# Antibody mutations against a polymerase beta nucleotidyltransferase domain-containing protein

The target is a polymerase beta nucleotidyltransferase domain-containing protein from the Microgenomates group.

Target sequence: MSPHLQSEVTSITRQLISKYRPVKIILFGSGARNDPHANDLDFLIIKNDVPNRSLDRMRQVRSLVQKKAAADFLIMTEFELQERISLQDPFALQITQHGQLLYG

Starting antibody Fv, numbered sequentially along each chain: VH: EVQLVQSGAEVKKPGESLKISCQAFGYNFLQYKIEWIRQMPGQGLEWIGLIVPLVGITNYNENFKGQATLSADKSSSTAYLQWSSLKASDTAMYFCARSDNGVLKEHAFDYWGQGTMVTVSS VL: DVVMTQTPLSLPVTPGEPASISCTSGQSFLHSDGNTYRHWYLQKPGQSPKLLIYKVSNRASGVPDRFSGSGSGTDFTLKISRVEAEDVGVYFCSQSSQLSTTFGQGTKLEIK

Backbone model:
Amino acid sequence: MSPHLQSEVTSITRQLISKYRPVKIILFGSGARNDPHANDLDFLIIKNDVPNRSLDRMRQVRSLVQKKAAADFLIMTEFELQERISLQDPFALQITQHGQLLYG
Amino acid sequence: EVQLVQSGAEVKKPGESLKISCQAFGYNFLQYKIEWIRQMPGQGLEWIGLIVPLVGITNYNENFKGQATLSADKSSSTAYLQWSSLKASDTAMYFCARSDNGVLKEHAFDYWGQGTMVTVSS
Amino acid sequence: DVVMTQTPLSLPVTPGEPASISCTSGQSFLHSDGNTYRHWYLQKPGQSPKLLIYKVSNRASGVPDRFSGSGSGTDFTLKISRVEAEDVGVYFCSQSSQLSTTFGQGTKLEIK
């Protein structure tokens, strides 16, 4: 991960903590593996008091965060993440096995 | 090989500050937490706090908030513990340790520094 | 301030005999993912602590099979099937989360 992307991860994380107040922030995908070829950032945000629809959650986060790099946000409750793990959802397992916990 | 190398022993007077270092070798410093533990002479282990070096986020044992400050330098793969206004009761061996920063990982301290003895006496 | 209680605090053992150390938390606690993050460390004289057992029952790399861990709920146990002279030191249990760790008081194992 380039110094520019590292700085962007730090910036996005700090904005989320102050403006969104999540339970956890997890970096996943190529950025979490510290891949030198990484060019996108993928964040899983855990927060319990959120709208039911995933798109509404993503719109809330995008309205709060100023970013200079491509970043995708996925928002789940603690229960939703636990439920996907218990069902052995390959996507949830990949995030929990290879993701980096930035906050929480 | 994974190794954490700490700065040398220090002798301090009450009221002085402390800064000890923990330099990481043999692994990707940005993929792990660094946690700090102290051990007063003849006593057990006390957890001080942790830092996530990638983002500089910290969490502290409530008993040490306002006294301990954790930081990391990504370019040198080095974590730091600062301690303000030392007291004689802060005499202890100070350890850094690595823990996995994954979501479903052990969160155990798999590698420890050699320790830094800090003596606070008048 | 310590929630974790170890028994015994001092454990003199004859070489070749078994040993058992108990650790009790004041509250039964599972991490939100359903795992118990309970570990054992050994601090040999003059050394840093080293990971012995992680997540209740898993031996760390290089740890002899005479060491075993078990337990559930508030109680977990470290057993040594046959104590050897190299096993002397202080054993610490711990409970970890992603945010913090708490240690037991330690158990000093000695050869008598």

All structures and binding outcomes here are model predictions, and experiments might show something different.

## Design 1: light-chain glutamine 98 to isoleucine

Light-chain Gln98, in CDR-L3, rests against target Leu101. With isoleucine there, the design underperforms the starting baseline in silico by a wide margin. No reliable binding mode emerges, so the cause is uncertain, but a side chain branched close to the backbone may fit poorly where flexible glutamine does.

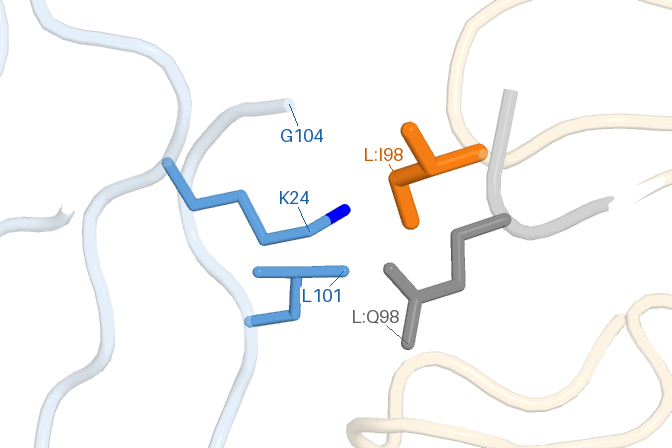
Light-chain glutamine 98 to isoleucine, with the old side chain gray, the new one orange, and target Lys24, Leu101 and Gly104 blue. These views use one predicted model apiece and draw its polar contacts as dashes; the text goes by what most predictions agree on, which may be fewer bonds.

## Design 2: heavy-chain leucine 30 to isoleucine and leucine 104 to tyrosine

Heavy-chain Leu30, in CDR-H1, touches target Gln6, while heavy-chain Leu104, in CDR-H3, lies against target Thr96 and shares a backbone hydrogen bond with it. The pair outperforms the baseline in silico, and both mutations carry forward. Ile30 keeps the Gln6 contact, and Tyr104 spans target Thr96 and Ile85. This comparison cannot say which mutation helps.

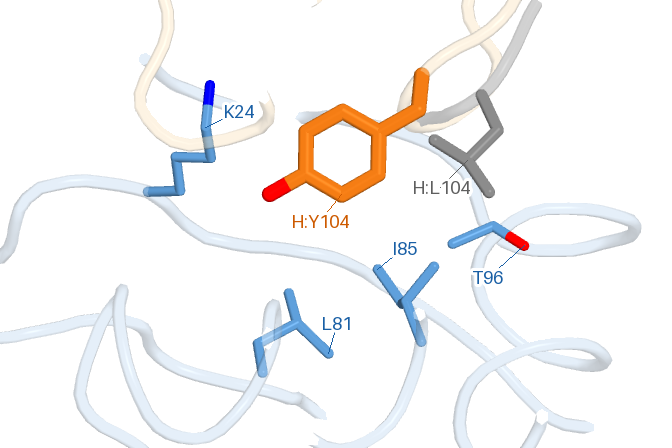
Heavy-chain leucine 104 to tyrosine, near target Leu81, Ile85 and Thr96.

## Design 3: heavy-chain valine 103 to isoleucine

Heavy-chain Val103 nestles against target Ile26, Thr96 and Gly99. Lengthening it by one carbon gives a design that underperforms in silico. Isoleucine retains only the Ile26 contact, suggesting that this site is closely matched to valine.

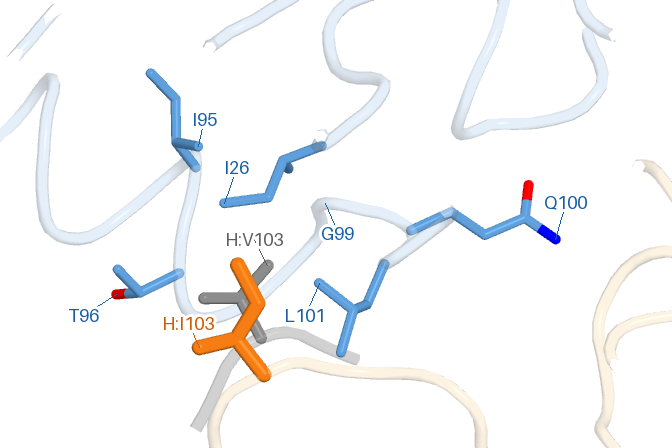
Heavy-chain valine 103 to isoleucine, among target Ile26, Thr96 and Gly99.

## Design 4: heavy-chain valine 52 to leucine

Heavy-chain Val52, in CDR-H2, only grazes target Leu101 and Leu102. The leucine version underperforms badly in silico. The complex is too uncertain to interpret, though extra hydrocarbon alone does not appear to be what this position needs.

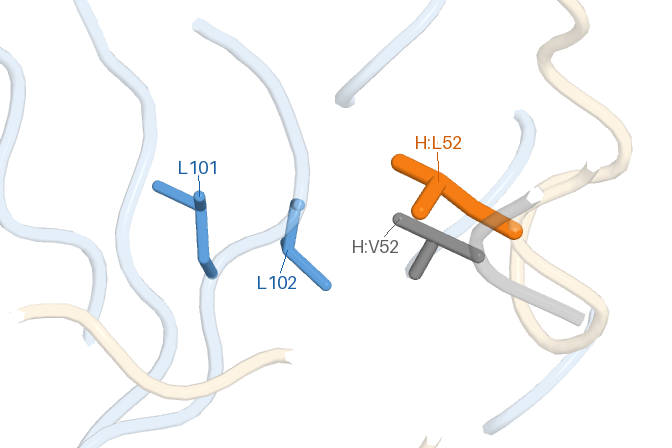
Heavy-chain valine 52 to leucine, beside target Leu101 and Leu102.

## Design 5: heavy-chain leucine 54 to valine

Heavy-chain Leu54 lies against Gln6 and Val9 on a target helix, and its backbone hydrogen-bonds to target Thr10. In silico, valine underperforms by a large margin. It yields no dependable placement, perhaps because its shorter, differently branched side chain cannot fill the same space.

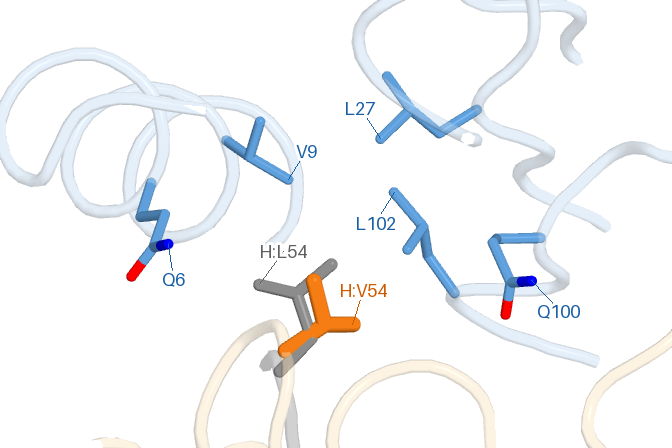
Heavy-chain leucine 54 to valine, near target Gln6, Val9 and Leu102.

## Design 6: heavy-chain glutamine 31 to glutamate and glycine 102 to threonine

Heavy-chain Gln31 skims target Ala32, Arg33, Asn34 and Gln100, and heavy-chain Gly102 brushes target Gly99. Together the mutations heavily underperform the baseline in silico. One adds a negative charge and the other restricts a flexible backbone, but with no credible complex to inspect, neither can be singled out.

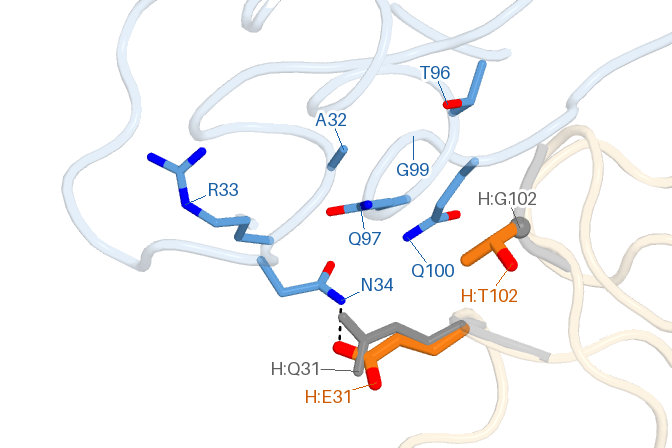
Heavy-chain glutamine 31 to glutamate and glycine 102 to threonine, near target Arg33, Gly99 and Gln100.

## Design 7: heavy-chain valine 103 to serine

Here a small polar residue replaces the heavy-chain valine that meets target Ile26, Thr96 and Gly99. The design underperforms severely in silico. Its binding mode is unresolved, but serine probably leaves Ile26 without a nonpolar partner. Alongside the isoleucine result, this suggests that both size and hydrophobicity matter.

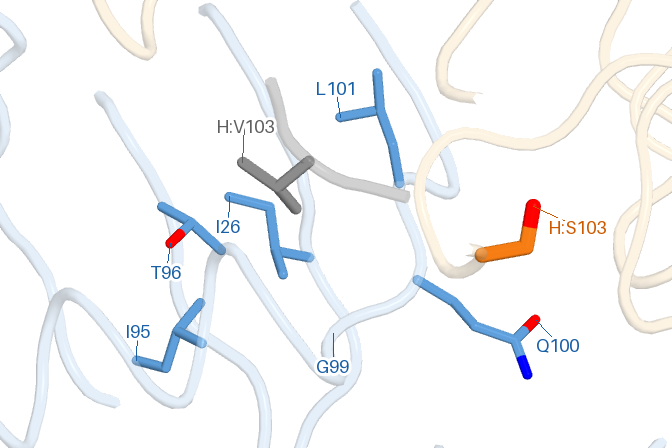
Heavy-chain valine 103 to serine, overlaid on the baseline pose near target Ile26, Thr96 and Gly99.

## Design 8: heavy-chain valine 52 to arginine, glycine 102 to threonine and glutamate 106 to serine

On the heavy chain, Val52 sits at the edge of target Leu101 and Leu102, Gly102 brushes target Gly99, and Glu106 has no lasting target contact. This combination strongly outperforms in silico and becomes the baseline.

Arg52 lies along both target leucines and hydrogen-bonds to the Leu101 backbone. Its slender chain and polar tip plausibly suit a strand that offers both nonpolar side chains and exposed backbone. Thr102 meets target His98, heavy-chain Asn101 gains packing on target Leu101, and Ser106 stays clear of the target. The credit belongs to the set, although threonine 102, also present in design 6, is evidently acceptable in this setting.

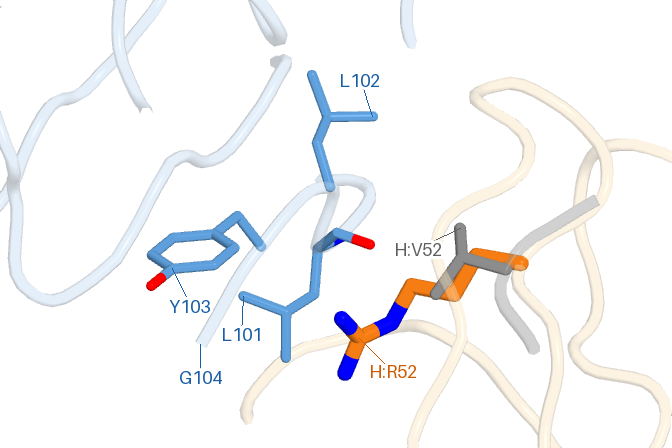
Heavy-chain valine 52 to arginine, alongside target Leu101, Leu102, Tyr103 and Gly104.

## Design 9: heavy-chain leucine 54 to phenylalanine, asparagine 101 to glutamine and tyrosine 104 to tryptophan

Heavy-chain Leu54 contacts target Gln6, Val9 and Thr10. Heavy-chain Asn101 hydrogen-bonds to target Gln100 and the Leu101 backbone, while heavy-chain Tyr104 touches target Ile85 and Thr96 and bonds to Gln82. Enlarging all three produces a design that underperforms sharply in silico.

Phe54 keeps its contacts and adds target Leu102, but Trp104 loses the Gln82 bond. Gln101 gives up its packing on target Leu101 and its side-chain bond to that backbone, possibly because it is too long. Heavy-chain Gly56 also loses its backbone bond to target Arg14.

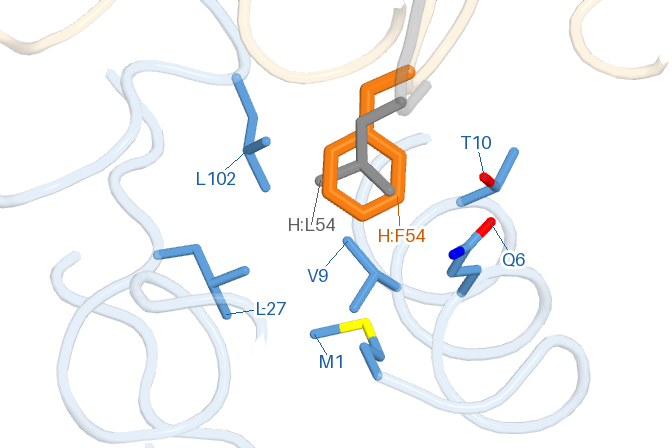
Heavy-chain leucine 54 to phenylalanine, near target Gln6, Val9, Thr10 and Leu102.

## Design 10: heavy-chain arginine 52 to methionine and tyrosine 104 to phenylalanine

These heavy-chain mutations remove the polar groups through which Arg52 bonds to the target Leu101 backbone and Tyr104 to target Gln82. The result greatly underperforms the baseline in silico. Met52 touches only target Leu102, and Phe104 only Thr96. The antibody shifts, with heavy-chain Leu54 moving toward target Ala32 and Asn34, which suggests that at least one of the replaced residues helps hold it in register.

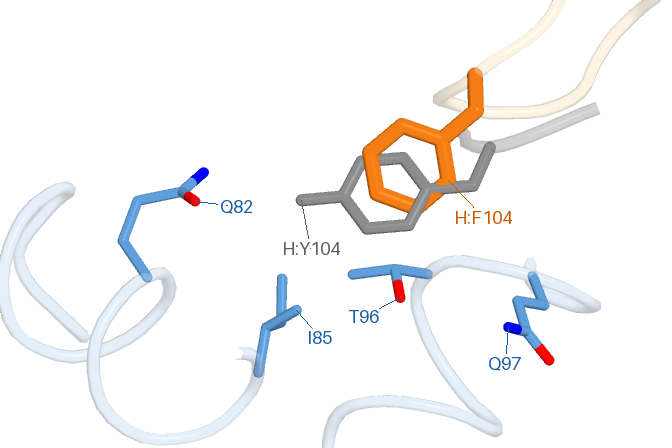
Heavy-chain tyrosine 104 to phenylalanine, near target Gln82, Ile85 and Thr96.

## Design 11: heavy-chain asparagine 101 to leucine and tyrosine 104 to serine

Heavy-chain Asn101 bonds to target Gln100 and Leu101, and heavy-chain Tyr104 covers target Gln82, Ile85 and Thr96. In silico, this pair underperforms by a long way. Leucine preserves the backbone pairing with target Leu101 but cannot make asparagine's side-chain hydrogen bonds. Serine bonds to the Thr96 backbone yet reaches neither Gln82 nor Ile85. Either loss could contribute.

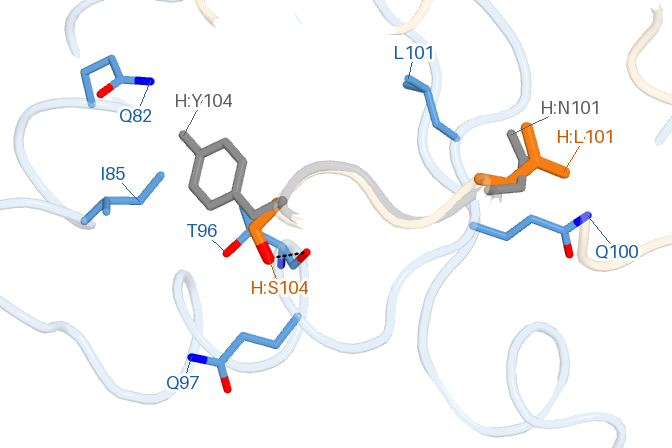
Heavy-chain asparagine 101 to leucine and tyrosine 104 to serine, near target Ile85, Thr96, Gln100 and Leu101.

## Design 12: heavy-chain isoleucine 30 to leucine, leucine 54 to isoleucine and glycine 56 to tyrosine

Heavy-chain Ile30 and Leu54 both touch target Gln6, with Leu54 also meeting Val9, and the heavy-chain Gly56 backbone bonds to target Arg14. The triple mutant underperforms in silico. Leu30 still reaches Gln6, but Ile54 trades Gln6 and Val9 for target Leu102. Tyr56 loses the Arg14 bond and only skims Thr10. A poorer fit of CDR-H2 against the helix is a plausible cause.

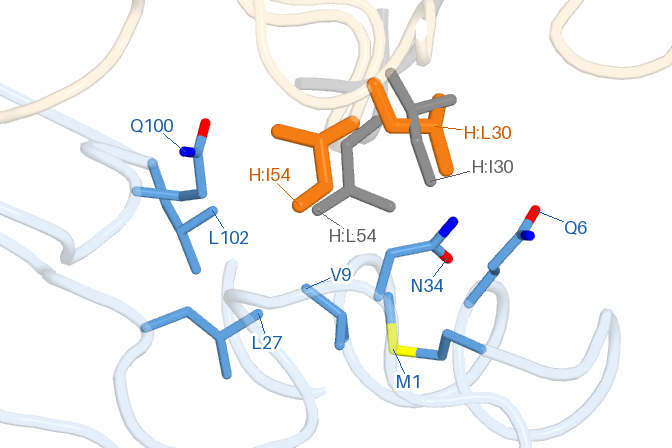
Heavy-chain leucine 54 to isoleucine and isoleucine 30 to leucine, near target Gln6, Val9 and Leu102.

## Design 13: light-chain leucine 99 to phenylalanine

Light-chain Leu99 rests on Gly104, the last residue of the target sequence. Phenylalanine underperforms it in silico. The ring keeps that contact, while heavy-chain Ile57 gains target Tyr103 and heavy-chain Gly56 loses its Arg14 bond. The contacts offer no clear explanation.

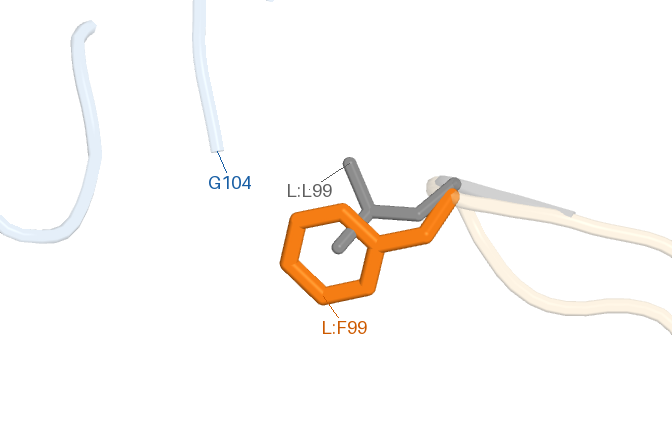
Light-chain leucine 99 to phenylalanine, beside target Gly104.

## Design 14: heavy-chain arginine 52 to glycine and light-chain aspartate 33 to serine

Heavy-chain Arg52 engages target Leu101 and Leu102, whereas light-chain Asp33, in CDR-L1, only grazes target Gln82. The design underperforms markedly in silico. Gly52 makes no sustained contact, and Ser33 just brushes target Glu78. Losing arginine is the likelier cause, given its more extensive contacts, though the mutations are not separated.

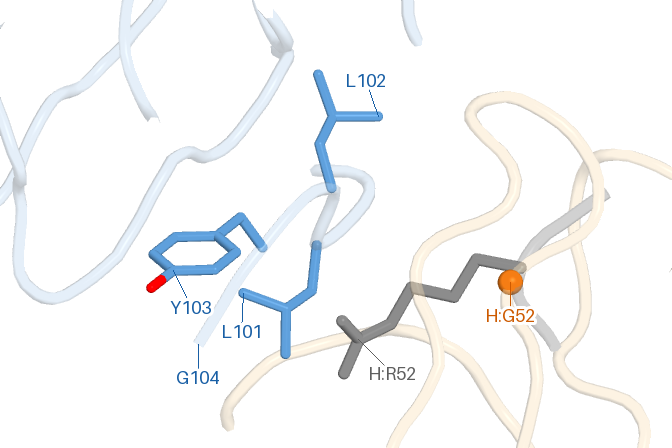
Heavy-chain arginine 52 to glycine, beside target Leu101 and Leu102.

## Design 15: heavy-chain tyrosine 104 to phenylalanine

This mutation removes only the hydroxyl through which heavy-chain Tyr104 bonds to target Gln82. The design roughly matches the baseline in silico, and tyrosine stays. Phenylalanine preserves the Ile85 and Thr96 contacts, so the Gln82 bond seems dispensable. That points to methionine 52 as the main problem in design 10.

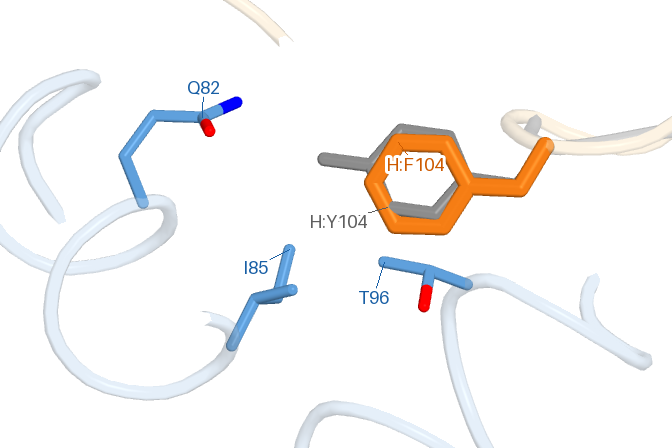
Heavy-chain tyrosine 104 to phenylalanine, with target Gln82, Ile85 and Thr96.

## Design 16: heavy-chain tyrosine 104 to leucine

The starting residue returns in place of heavy-chain Tyr104, which touches target Gln82, Ile85 and Thr96. Leucine outperforms in silico and joins the baseline. It keeps the backbone bond to Thr96 and settles against Thr96 and Gln97, while heavy-chain Thr102 also gains Gln97 and heavy-chain Ile57 gains target Tyr103.

A snug fit on this helix may matter more than reaching Ile85. The result also hints that Ile30 drove the gain in design 2, although the surrounding residues have since changed.

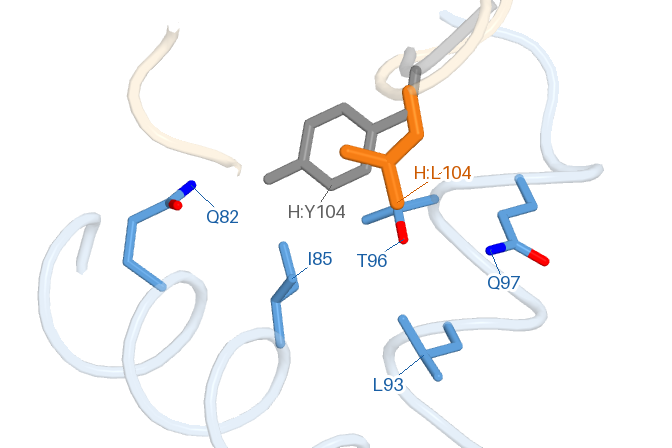
Heavy-chain tyrosine 104 to leucine, near target Ile85, Thr96 and Gln97.

## Design 17: heavy-chain leucine 54 to tyrosine and asparagine 101 to glutamine

Heavy-chain Leu54 sits against target Gln6 and Val9, and heavy-chain Asn101 bonds to the target Leu101 backbone. With both enlarged, the design underperforms drastically in silico. No trustworthy complex forms. Design 9 also combined an aromatic residue at 54 with glutamine at 101, so crowding at either site remains possible.

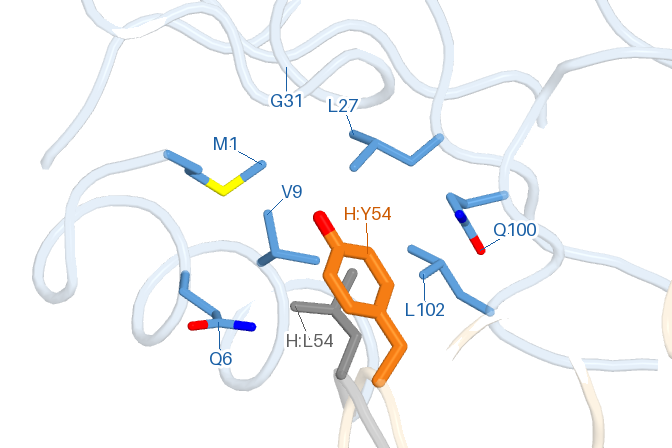
Heavy-chain leucine 54 to tyrosine, near target Gln6, Val9 and Leu102.

## Design 18: heavy-chain threonine 102 to isoleucine

Heavy-chain Thr102 lies against target Gln97 and His98. The isoleucine design outperforms the baseline in silico and is kept. Both contacts persist, and a larger nonpolar side chain with the same branching probably covers them better. Heavy-chain Asn101 regains its bond to target Gln100, while heavy-chain Arg52 and Val103 lose their bonds to the target Leu101 and Thr96 backbones, respectively.

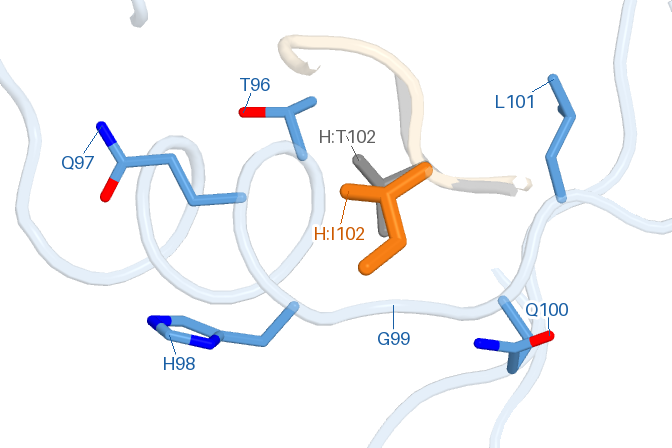
Heavy-chain threonine 102 to isoleucine, beside target Gln97 and His98.

## The resulting antibody

Design 18 is the best overall and far outperforms the start in silico, with a confidently predicted interface. It carries four heavy-chain mutations: leucine 30 to isoleucine, valine 52 to arginine, glycine 102 to isoleucine and glutamate 106 to serine.

Final sequence: VH: EVQLVQSGAEVKKPGESLKISCQAFGYNFIQYKIEWIRQMPGQGLEWIGLIRPLVGITNYNENFKGQATLSADKSSSTAYLQWSSLKASDTAMYFCARSDNIVLKSHAFDYWGQGTMVTVSS VL: DVVMTQTPLSLPVTPGEPASISCTSGQSFLHSDGNTYRHWYLQKPGQSPKLLIYKVSNRASGVPDRFSGSGSGTDFTLKISRVEAEDVGVYFCSQSSQLSTTFGQGTKLEIK

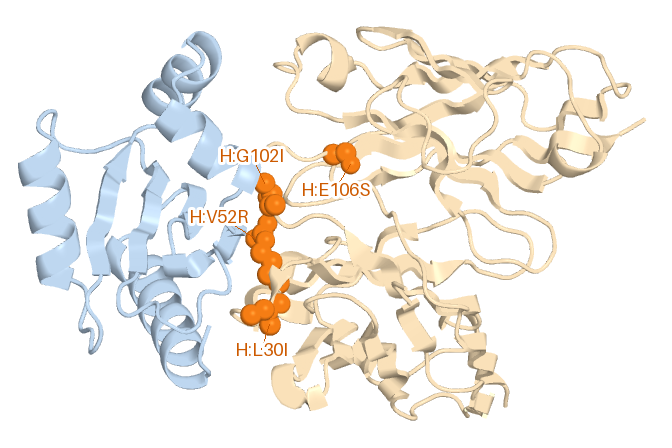
The final complex, with the target pale blue, the antibody pale orange and side chains that differ from the start as orange spheres.

## What this target wants from a binder

The predictions favor a binder that pairs polar groups with the target strand from Gln100 to Tyr103 and sets well-fitted aliphatic side chains on the neighboring helices. Heavy-chain Asn101 supplies a short amide that bonds to target Gln100 and Leu101. Heavy-chain Arg52 lies across target Leu101 and Leu102 and, in the final design, bonds to the Gly104 backbone. Designs with leucine, methionine or glycine at 52 all fare poorly.

In CDR-H3, the preferred residues are isoleucine at 102 against target Gln97 and His98, valine at 103 against Ile26, and leucine at 104 against Thr96 and Gln97. In CDR-H2, Leu54 fits target Gln6 and Val9, the backbones of Val55 and Gly56 bond to Arg14, and Ile57 covers Ile17 and Tyr103. Light-chain Gln98 and Leu99 complete the interface at target Leu101 and Gly104. Heavy-chain Ile30 and Ser106 are reasonable to keep, though neither is tested alone.

The predictions argue against isoleucine or serine at heavy-chain 103, isoleucine at light-chain 98 and phenylalanine at light-chain 99. Every design that replaces heavy-chain Leu54 or Asn101 also underperforms, though mostly alongside other mutations. Added bulk is favored only selectively, and fit appears to matter more than reaching additional target residues.